Mutational analysis of an antibody Fv designed against an Sm domain-containing protein

The target is an Sm domain-containing protein from a Euryarchaeota archaeon.

Target sequence: MTLKEVLGSVKDRQIIVIMKDGRGFRGRLLRFDDETIVLRDVFETLNQEVDEKGYMFWRRVLHSYLVINTQHVIRVWPWDIPA

Starting Fv, numbered sequentially along each chain: VH: QVQLVESGPEMRKPGESLKISCKTSGYDFTYNYIAWVRQLPGKGLQWMGIIFPYNGRKRYHPSVQGHVTMSTDSSLTTAYLQWSSLKASDTGIYYCARMMFIYGILSSLDSWGQGTLVTVSS VL: DIQLTQSPDSLAVSLGERATINCKSSQSLYDDENHINELAWYQHKSGQPPKLLFFWANRRASGVSDRFSGSGSGTDFTLTIDNLQAEDVALYYCQHILGLLRNFGQGTKLEIK

The two are predicted to dock like this:
Amino acid sequence: MTLKEVLGSVKDRQIIVIMKDGRGFRGRLLRFDDETIVLRDVFETLNQEVDEKGYMFWRRVLHSYLVINTQHVIRVWPWDIPA
Amino acid sequence: QVQLVESGPEMRKPGESLKISCKTSGYDFTYNYIAWVRQLPGKGLQWMGIIFPYNGRKRYHPSVQGHVTMSTDSSLTTAYLQWSSLKASDTGIYYCARMMFIYGILSSLDSWGQGTLVTVSS
Amino acid sequence: DIQLTQSPDSLAVSLGERATINCKSSQSLYDDENHINELAWYQHKSGQPPKLLFFWANRRASGVSDRFSGSGSGTDFTLTIDNLQAEDVALYYCQHILGLLRNFGQGTKLEIK
């Protein structure tokens, strides 16, 4: 599946985006095209560092939106783990 | 192709130092945790601890805390395990392994080194 | 500190039959928020590194035969091997993956009867 097809399946859901440089973002997927991903209510990881339970730390960074260039993305997950 | 290649077998006497290595390739070394797991003679697998290459933060199992040191060198994509003073009871096989992230959760050990045999005897 | 107890310590099963290995945790491994059980299974053959079979109790790792299945929840977990083959002779370990101190069970030796 292409990145565009994956993003189409999770539109309007909260997702995790992992970047090539190790930064990670969590937010609601508002829109996307071949070149961009737009997230709302964005949290950022602390470079994928985990807490004592093995979960990534998340810190709120934006209340509006963030535009991500798809060429810098290596992984996308829905926030809710599928059964 | 993810690969973890450990240094070769080691023979030592009690009280000697040792540093073994785990050279990695085929993945982003800096942002993935590395674990060490050992198997002592007649025993099962034993968790030793983890280290995060990005910042060197680590967590040892209490049974090895203060006895071993884990470290990494990101320029060489290599993890290390070392003893300043070996004991005969350290004889065993030592594995490094990559920890897998799945949906932002640190999960299981999906890729393993081949193991380093460490023999400590008088 | 979470302790894992496997049963049996060893078993012998005829080729083509079913092997069942149990793992019991001293504390629940169920994560209510994510609906996962924080348990993994490994196969360890002599002269080879351990091989991941399952994570989150029942999620099959890449390259693992569909003859293997993982099940259970909370404190009680099972690894099942159907249609046992000679290459399945190995030690089998459960491991909890909750937190950063990730103890293994004591292991179960599987042999051909």

All structures and effects described here are computed rather than measured.

Engineered into the starting design, heavy-chain L106Y and light-chain L100Q are predicted to loosen binding greatly. Originally, heavy-chain L106 lies against target V50 and G54 and forms a backbone hydrogen bond with G54, while light-chain L100 touches target E52. The mutant cannot be placed reliably on the target, and neither mutation can be blamed alone. Both are discarded.

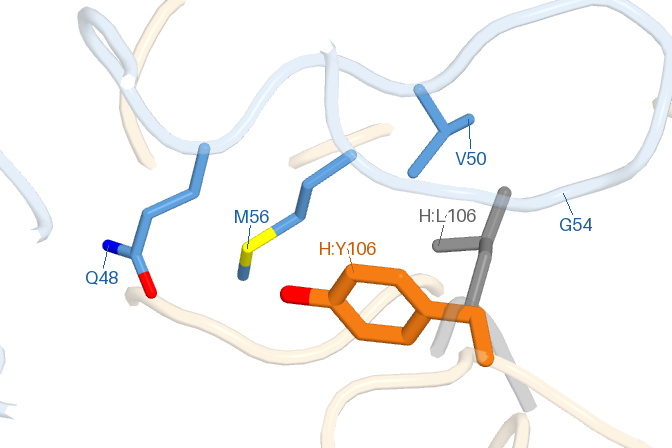
Heavy-chain L106Y, with the old side chain in gray, the new one in orange and target Q48, V50, G54 and M56 in blue. Throughout, dashed lines are the polar contacts of just the one model drawn; only those that persist from model to model count as bonds in the text.

As a result of heavy-chain Y33R and L106V, predicted affinity decreases sharply. Both original residues contact target V50, and Y33 also hydrogen-bonds to its backbone. Disturbing this shared hydrophobic contact may be costly, although the mutant has no dependable pose in which to check. The pair is dropped.

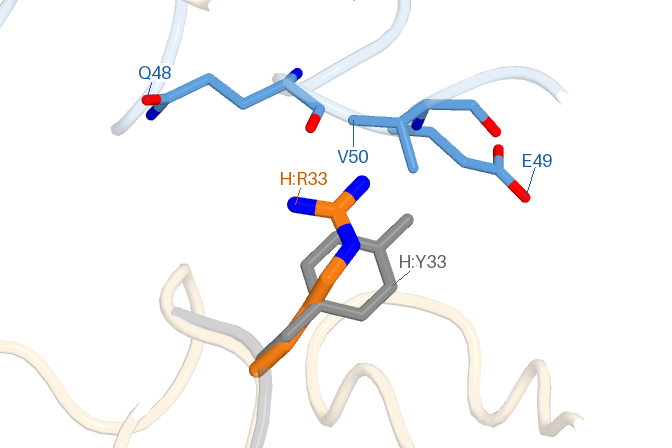
Heavy-chain Y33R, superimposed on the earlier pose, with target Q48, E49 and V50.

With heavy-chain L106S alone, interaction with the target is expected to be disfavoured. The binding mode becomes uncertain, but a small, polar serine presumably cannot reproduce the fit of leucine against target V50 and G54. Leucine stays.

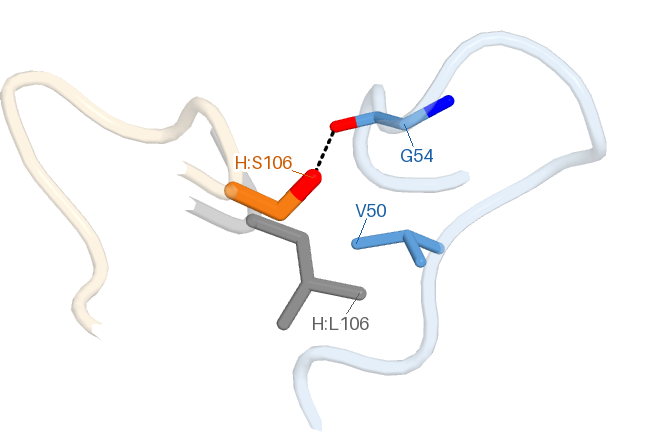
Heavy-chain L106S with target V50 and G54.

Under heavy-chain Y33E, modelled binding is much worse, and no well-defined complex emerges. Glutamate lacks both the ring that covers target V50 and the hydroxyl that can donate a hydrogen bond to its backbone, so either loss may contribute. Tyrosine is retained.

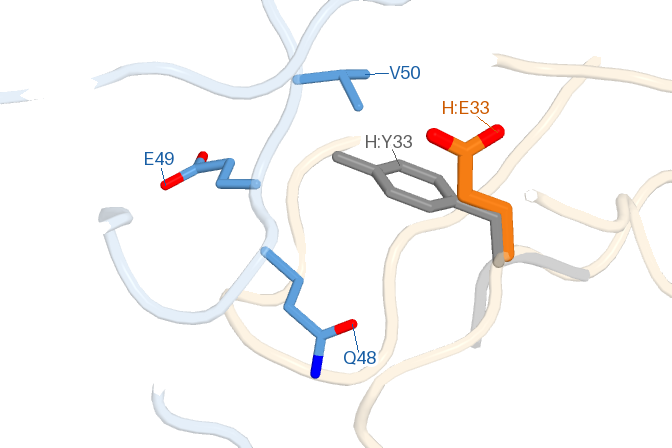
Heavy-chain Y33E, superimposed on the earlier pose, with target Q48, E49 and V50.

Introduced into the starting design, heavy-chain Y103T roughly preserves predicted binding. Tyrosine spans target W77, P78, I81 and P82, whereas threonine reaches only I81. The broad aromatic contact therefore seems dispensable when a smaller side chain still meets I81. With no clear gain, the mutation is not adopted.

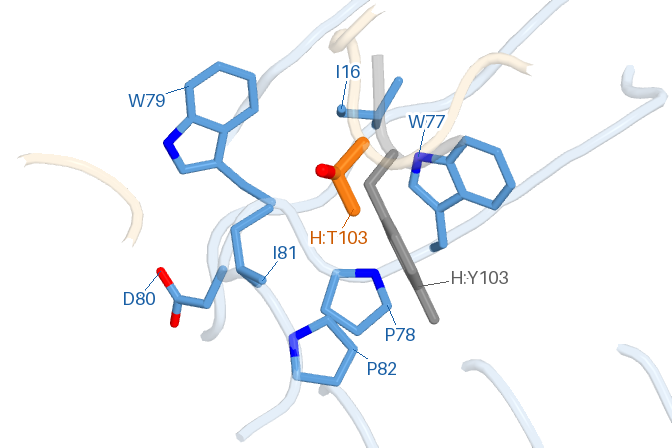
Heavy-chain Y103T with target I16 and W77 through P82.

As a result of heavy-chain Y33F and Y103D, computed affinity falls steeply. The first removes the hydroxyl available to the target V50 backbone, and the second puts a charge where tyrosine met the nonpolar patch around target W77 and I81. Either could be harmful, but they are tested together and yield no trustworthy pose. Neither is kept.

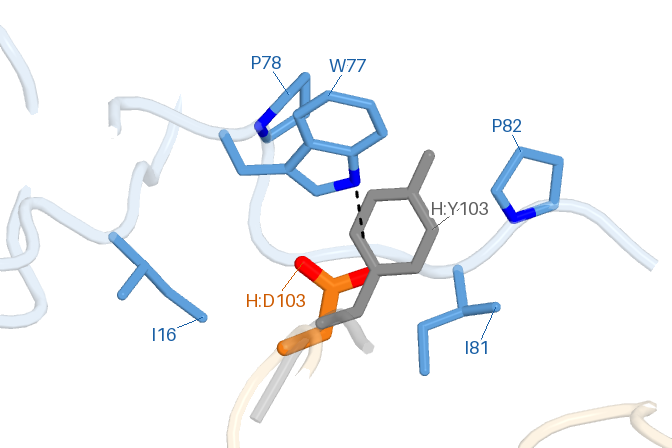
Heavy-chain Y103D with target I16, W77, P78, I81 and P82.

In the heavy-chain F101L mutant, interaction with the target is predicted to be favoured. Phenylalanine contacts target Q48, V50 and M56; leucine keeps Q48 and M56 and exchanges V50 for W77. Elsewhere, heavy-chain Y33 gains contact with target E49, and light-chain G99 loses its backbone hydrogen bond to target K53. A smaller, branched side chain may fit the hydrophobic surface of M56 and W77 more comfortably. This mutant becomes the working design.

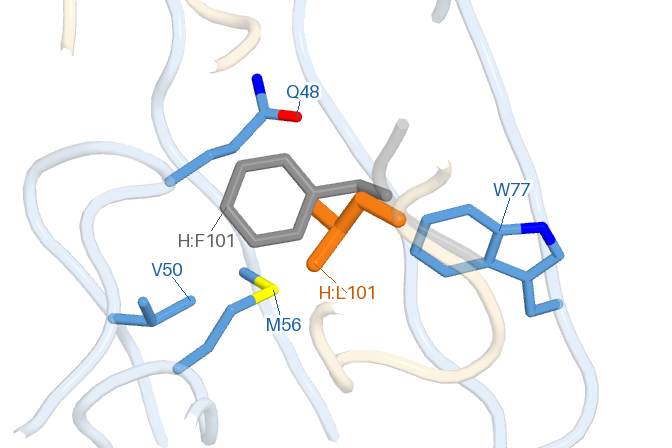
Heavy-chain F101L with target Q48, V50, M56 and W77.

Under heavy-chain F52Y and light-chain Y30F, predicted binding is better. Heavy-chain F52 rests on target N47, Q48 and E49, while tyrosine stays against E49 and adds a hydrogen bond to the N47 backbone. Light-chain residue 30 has no persistent target contact in either form. Hydrogen bonds also return between heavy-chain Y54 and target N47 and between light-chain G99 and target K53, although some contacts lapse, including a bond from light-chain N34 to target Y55. The new hydroxyl is a plausible contributor, but its effect is not isolated. Both mutations are carried forward.

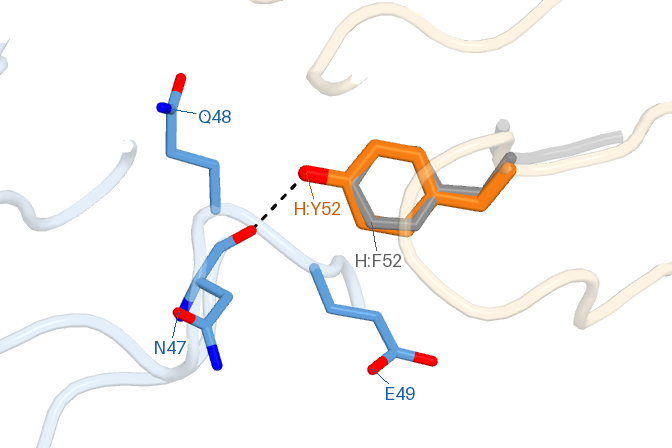
Heavy-chain F52Y with target N47, Q48 and E49.

Engineered into the working design, heavy-chain Y103G loosens modelled binding. Packing against target W77, P78, I81 and P82 gives way to glancing contact with I16, W77 and W79, and light-chain G99 loses its bond to target K53. Since threonine was tolerated, the position appears to need at least a small side chain, whether for packing or to restrain the loop. The working design is unchanged.

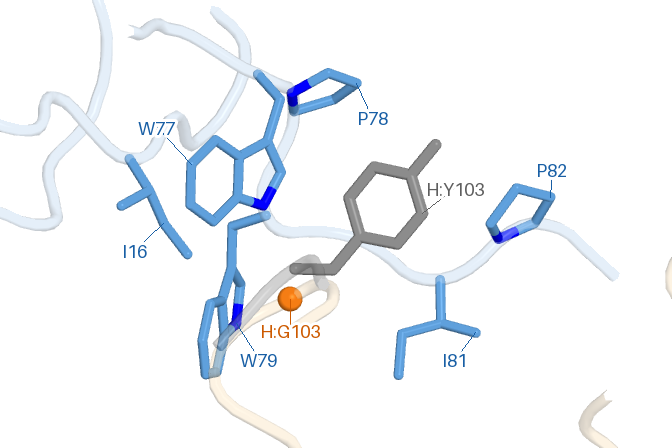
Heavy-chain Y103G with target I16, W77, P78, W79, I81 and P82.

As a result of heavy-chain Y52V, R59I and L106Y with light-chain R59V, predicted affinity decreases greatly. The mutant's placement is unresolved. It lacks the side chains that hydrogen-bond to the backbone of target N47 (heavy-chain Y52) and P82 (light-chain R59), as well as the salt-bridge partner of target E52 (heavy-chain R59). It also replaces heavy-chain L106 again, so several causes are possible. All four mutations are discarded.

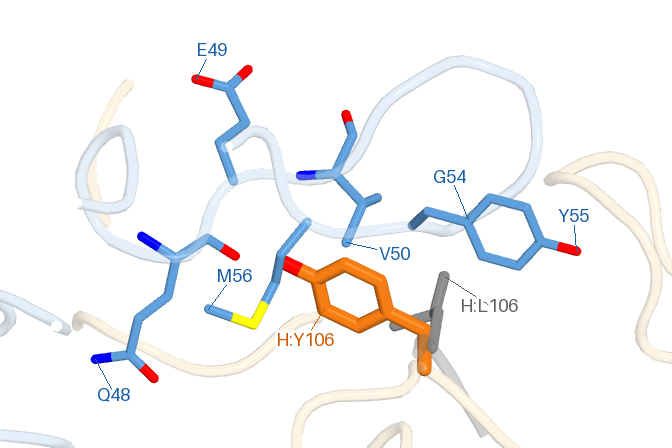
Heavy-chain L106Y, superimposed on the earlier pose, with target Q48, E49, V50, G54, Y55 and M56.

With light-chain R59Y and L100F, interaction is expected to be disfavoured. Tyrosine preserves the hydrogen bond to the target P82 backbone and adds contact with I81, while phenylalanine touches target V50 as well as E52. However, heavy-chain L106 loses contact with V50, and heavy-chain R57 loses its salt bridge to target E49. These losses may outweigh the local gains, and the pair is set aside.

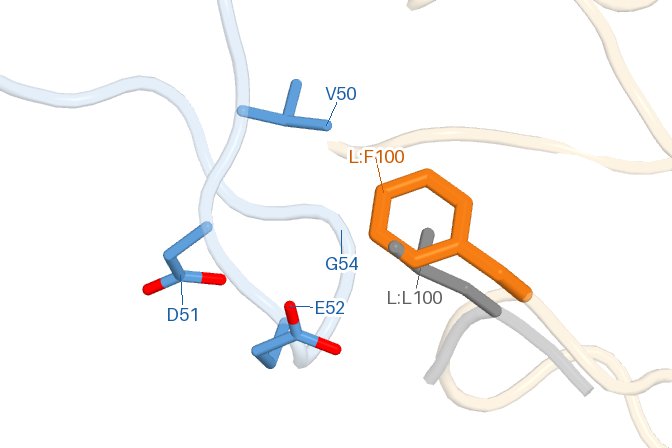
Light-chain L100F with target V50, D51, E52 and G54.

Under heavy-chain G104T and light-chain R59E, computed binding is worse. Threonine keeps glycine's backbone hydrogen bond with target M56 and adds packing against M56, W58 and W79, while heavy-chain L101 loses contact with target Q48. Glutamate gives up arginine's bond to the target P82 backbone, as expected of a side chain that normally cannot donate one. That loss or crowding by threonine could be responsible, and neither mutation is retained.

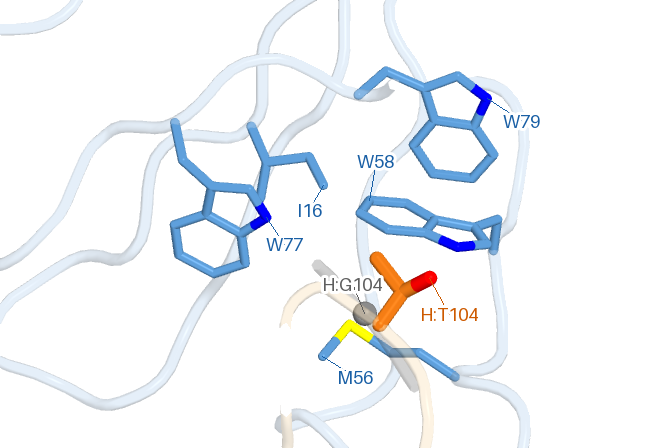
Heavy-chain G104T with target I16, M56, W58, W77 and W79.

Introduced into the working design, heavy-chain L109I is predicted to tighten binding. Neither side chain touches the target consistently, so direct contacts do not explain the gain. Heavy-chain I102 now meets target W77, while heavy-chain L101 loses target Q48 and light-chain G99 loses its bond to target K53. This suggests an indirect adjustment of the CDR-H3 loop. The mutation is kept.

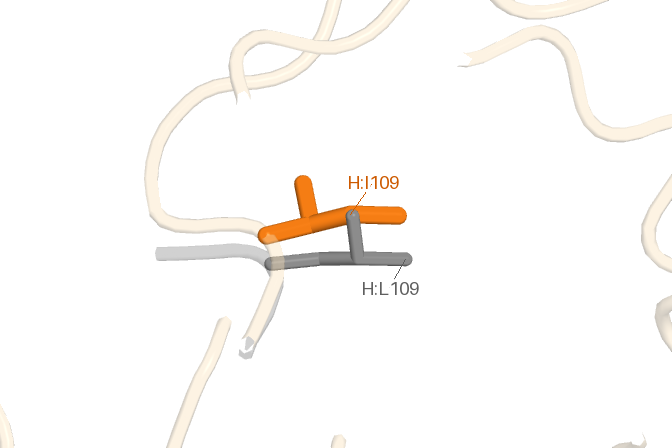
Heavy-chain L109I, with no target residue near enough to be drawn.

As a result of heavy-chain Y31H, Y54I and N55S with light-chain N34H, predicted affinity increases. In the heavy chain, H31 stays against target G22 and N47 but gives up the packing and hydrogen bond with D21; I54 touches N47 without the former hydrogen bond; S55 preserves the bond to target E49; and Y52 gains packing against N47. Light-chain H34 adds target Y55 to the existing contact with I81. Improved packing may compensate for the lost hydrogen bonds, though no single mutation can be credited. All four enter the working design.

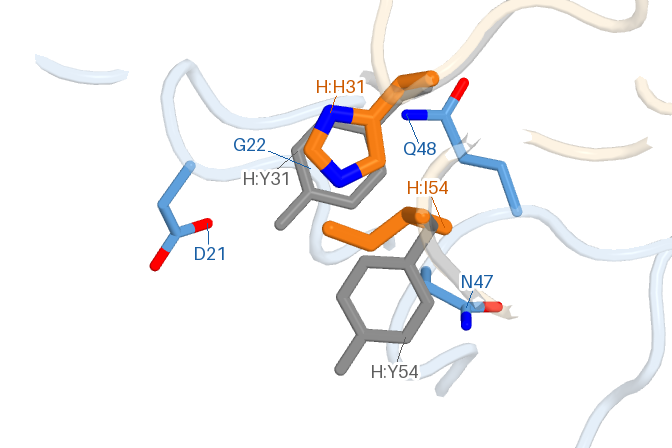
Heavy-chain Y31H and Y54I with target D21, G22, N47 and Q48.

With heavy-chain L101Y and Y103W, interaction is predicted to be strongly disfavoured. Residue 101 keeps target M56, trades W77 for V50 and hydrogen-bonds to the Q48 backbone, while W103 covers the same residues as the tyrosine it replaces. The backbone hydrogen bond between heavy-chain G104 and target M56 disappears, suggesting that the added bulk displaces the loop. The pair is dropped.

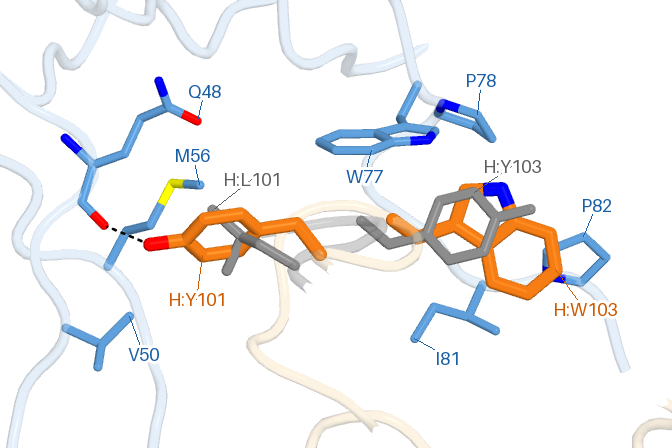
Heavy-chain L101Y and Y103W with target Q48, V50, M56, W77, P78, I81 and P82.

Under light-chain D31Q and L100R, modelled binding is essentially unaffected. Glutamine maintains aspartate's hydrogen bond to target Y55, arginine replaces leucine's contact with target E52 by a hydrogen bond to the V50 backbone, and light-chain H34 gains contact with target W79. The exchanges appear to balance, and the mutations are not adopted.

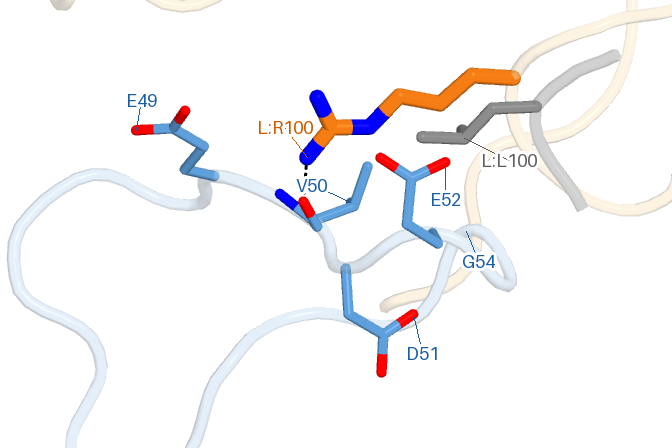
Light-chain L100R with target E49, V50, D51, E52 and G54.

The best design overall carries heavy-chain Y31H, F52Y, Y54I, N55S, F101L and L109I with light-chain Y30F and N34H. Its interface is modelled with confidence, and it is predicted to bind far better than the starting design.

Final Fv: VH: QVQLVESGPEMRKPGESLKISCKTSGYDFTHNYIAWVRQLPGKGLQWMGIIYPISGRKRYHPSVQGHVTMSTDSSLTTAYLQWSSLKASDTGIYYCARMMLIYGILSSIDSWGQGTLVTVSS VL: DIQLTQSPDSLAVSLGERATINCKSSQSLFDDEHHINELAWYQHKSGQPPKLLFFWANRRASGVSDRFSGSGSGTDFTLTIDNLQAEDVALYYCQHILGLLRNFGQGTKLEIK

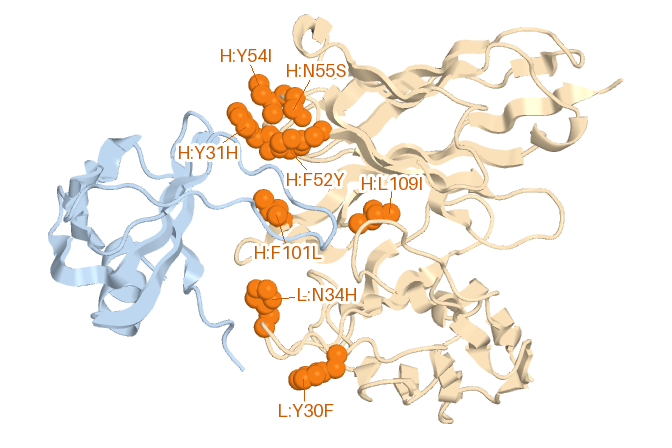
The final complex, with the target in pale blue, the Fv in pale orange and the mutated side chains as orange spheres.

The predictions favour a binder that holds the target loop from N47 to M56 through both hydrophobic packing and backbone hydrogen bonds. In the heavy chain, this means tyrosine at 33 and leucine at 106 against target V50, leucine at 101 against target M56 and W77, and backbone pairing of G104 and L106 with target M56 and G54. The loop's polar residues are met by heavy-chain Y52, which bonds to the target N47 backbone, by a small hydrogen-bonding residue at 55, and by arginines at 57 and 59 opposite target E49 and E52. Around target I81, heavy-chain 103 accepts tyrosine or threonine, light-chain H34, I36 and W56 supply packing, and light-chain R59 bonds to the target P82 backbone. Isoleucine is preferred over leucine at heavy-chain 109, despite making no steady contact itself.

The predictions argue against glutamate at heavy-chain 33, serine at 106 and glycine at 103. Less certainly, because the evidence comes from combined mutations, they also disfavour enlarging heavy-chain 101, 103, 104 or 106 and replacing R59 in either chain. Extra contacts do not reliably improve predicted binding, particularly when they come at the expense of the existing hold on target E49, V50 or M56.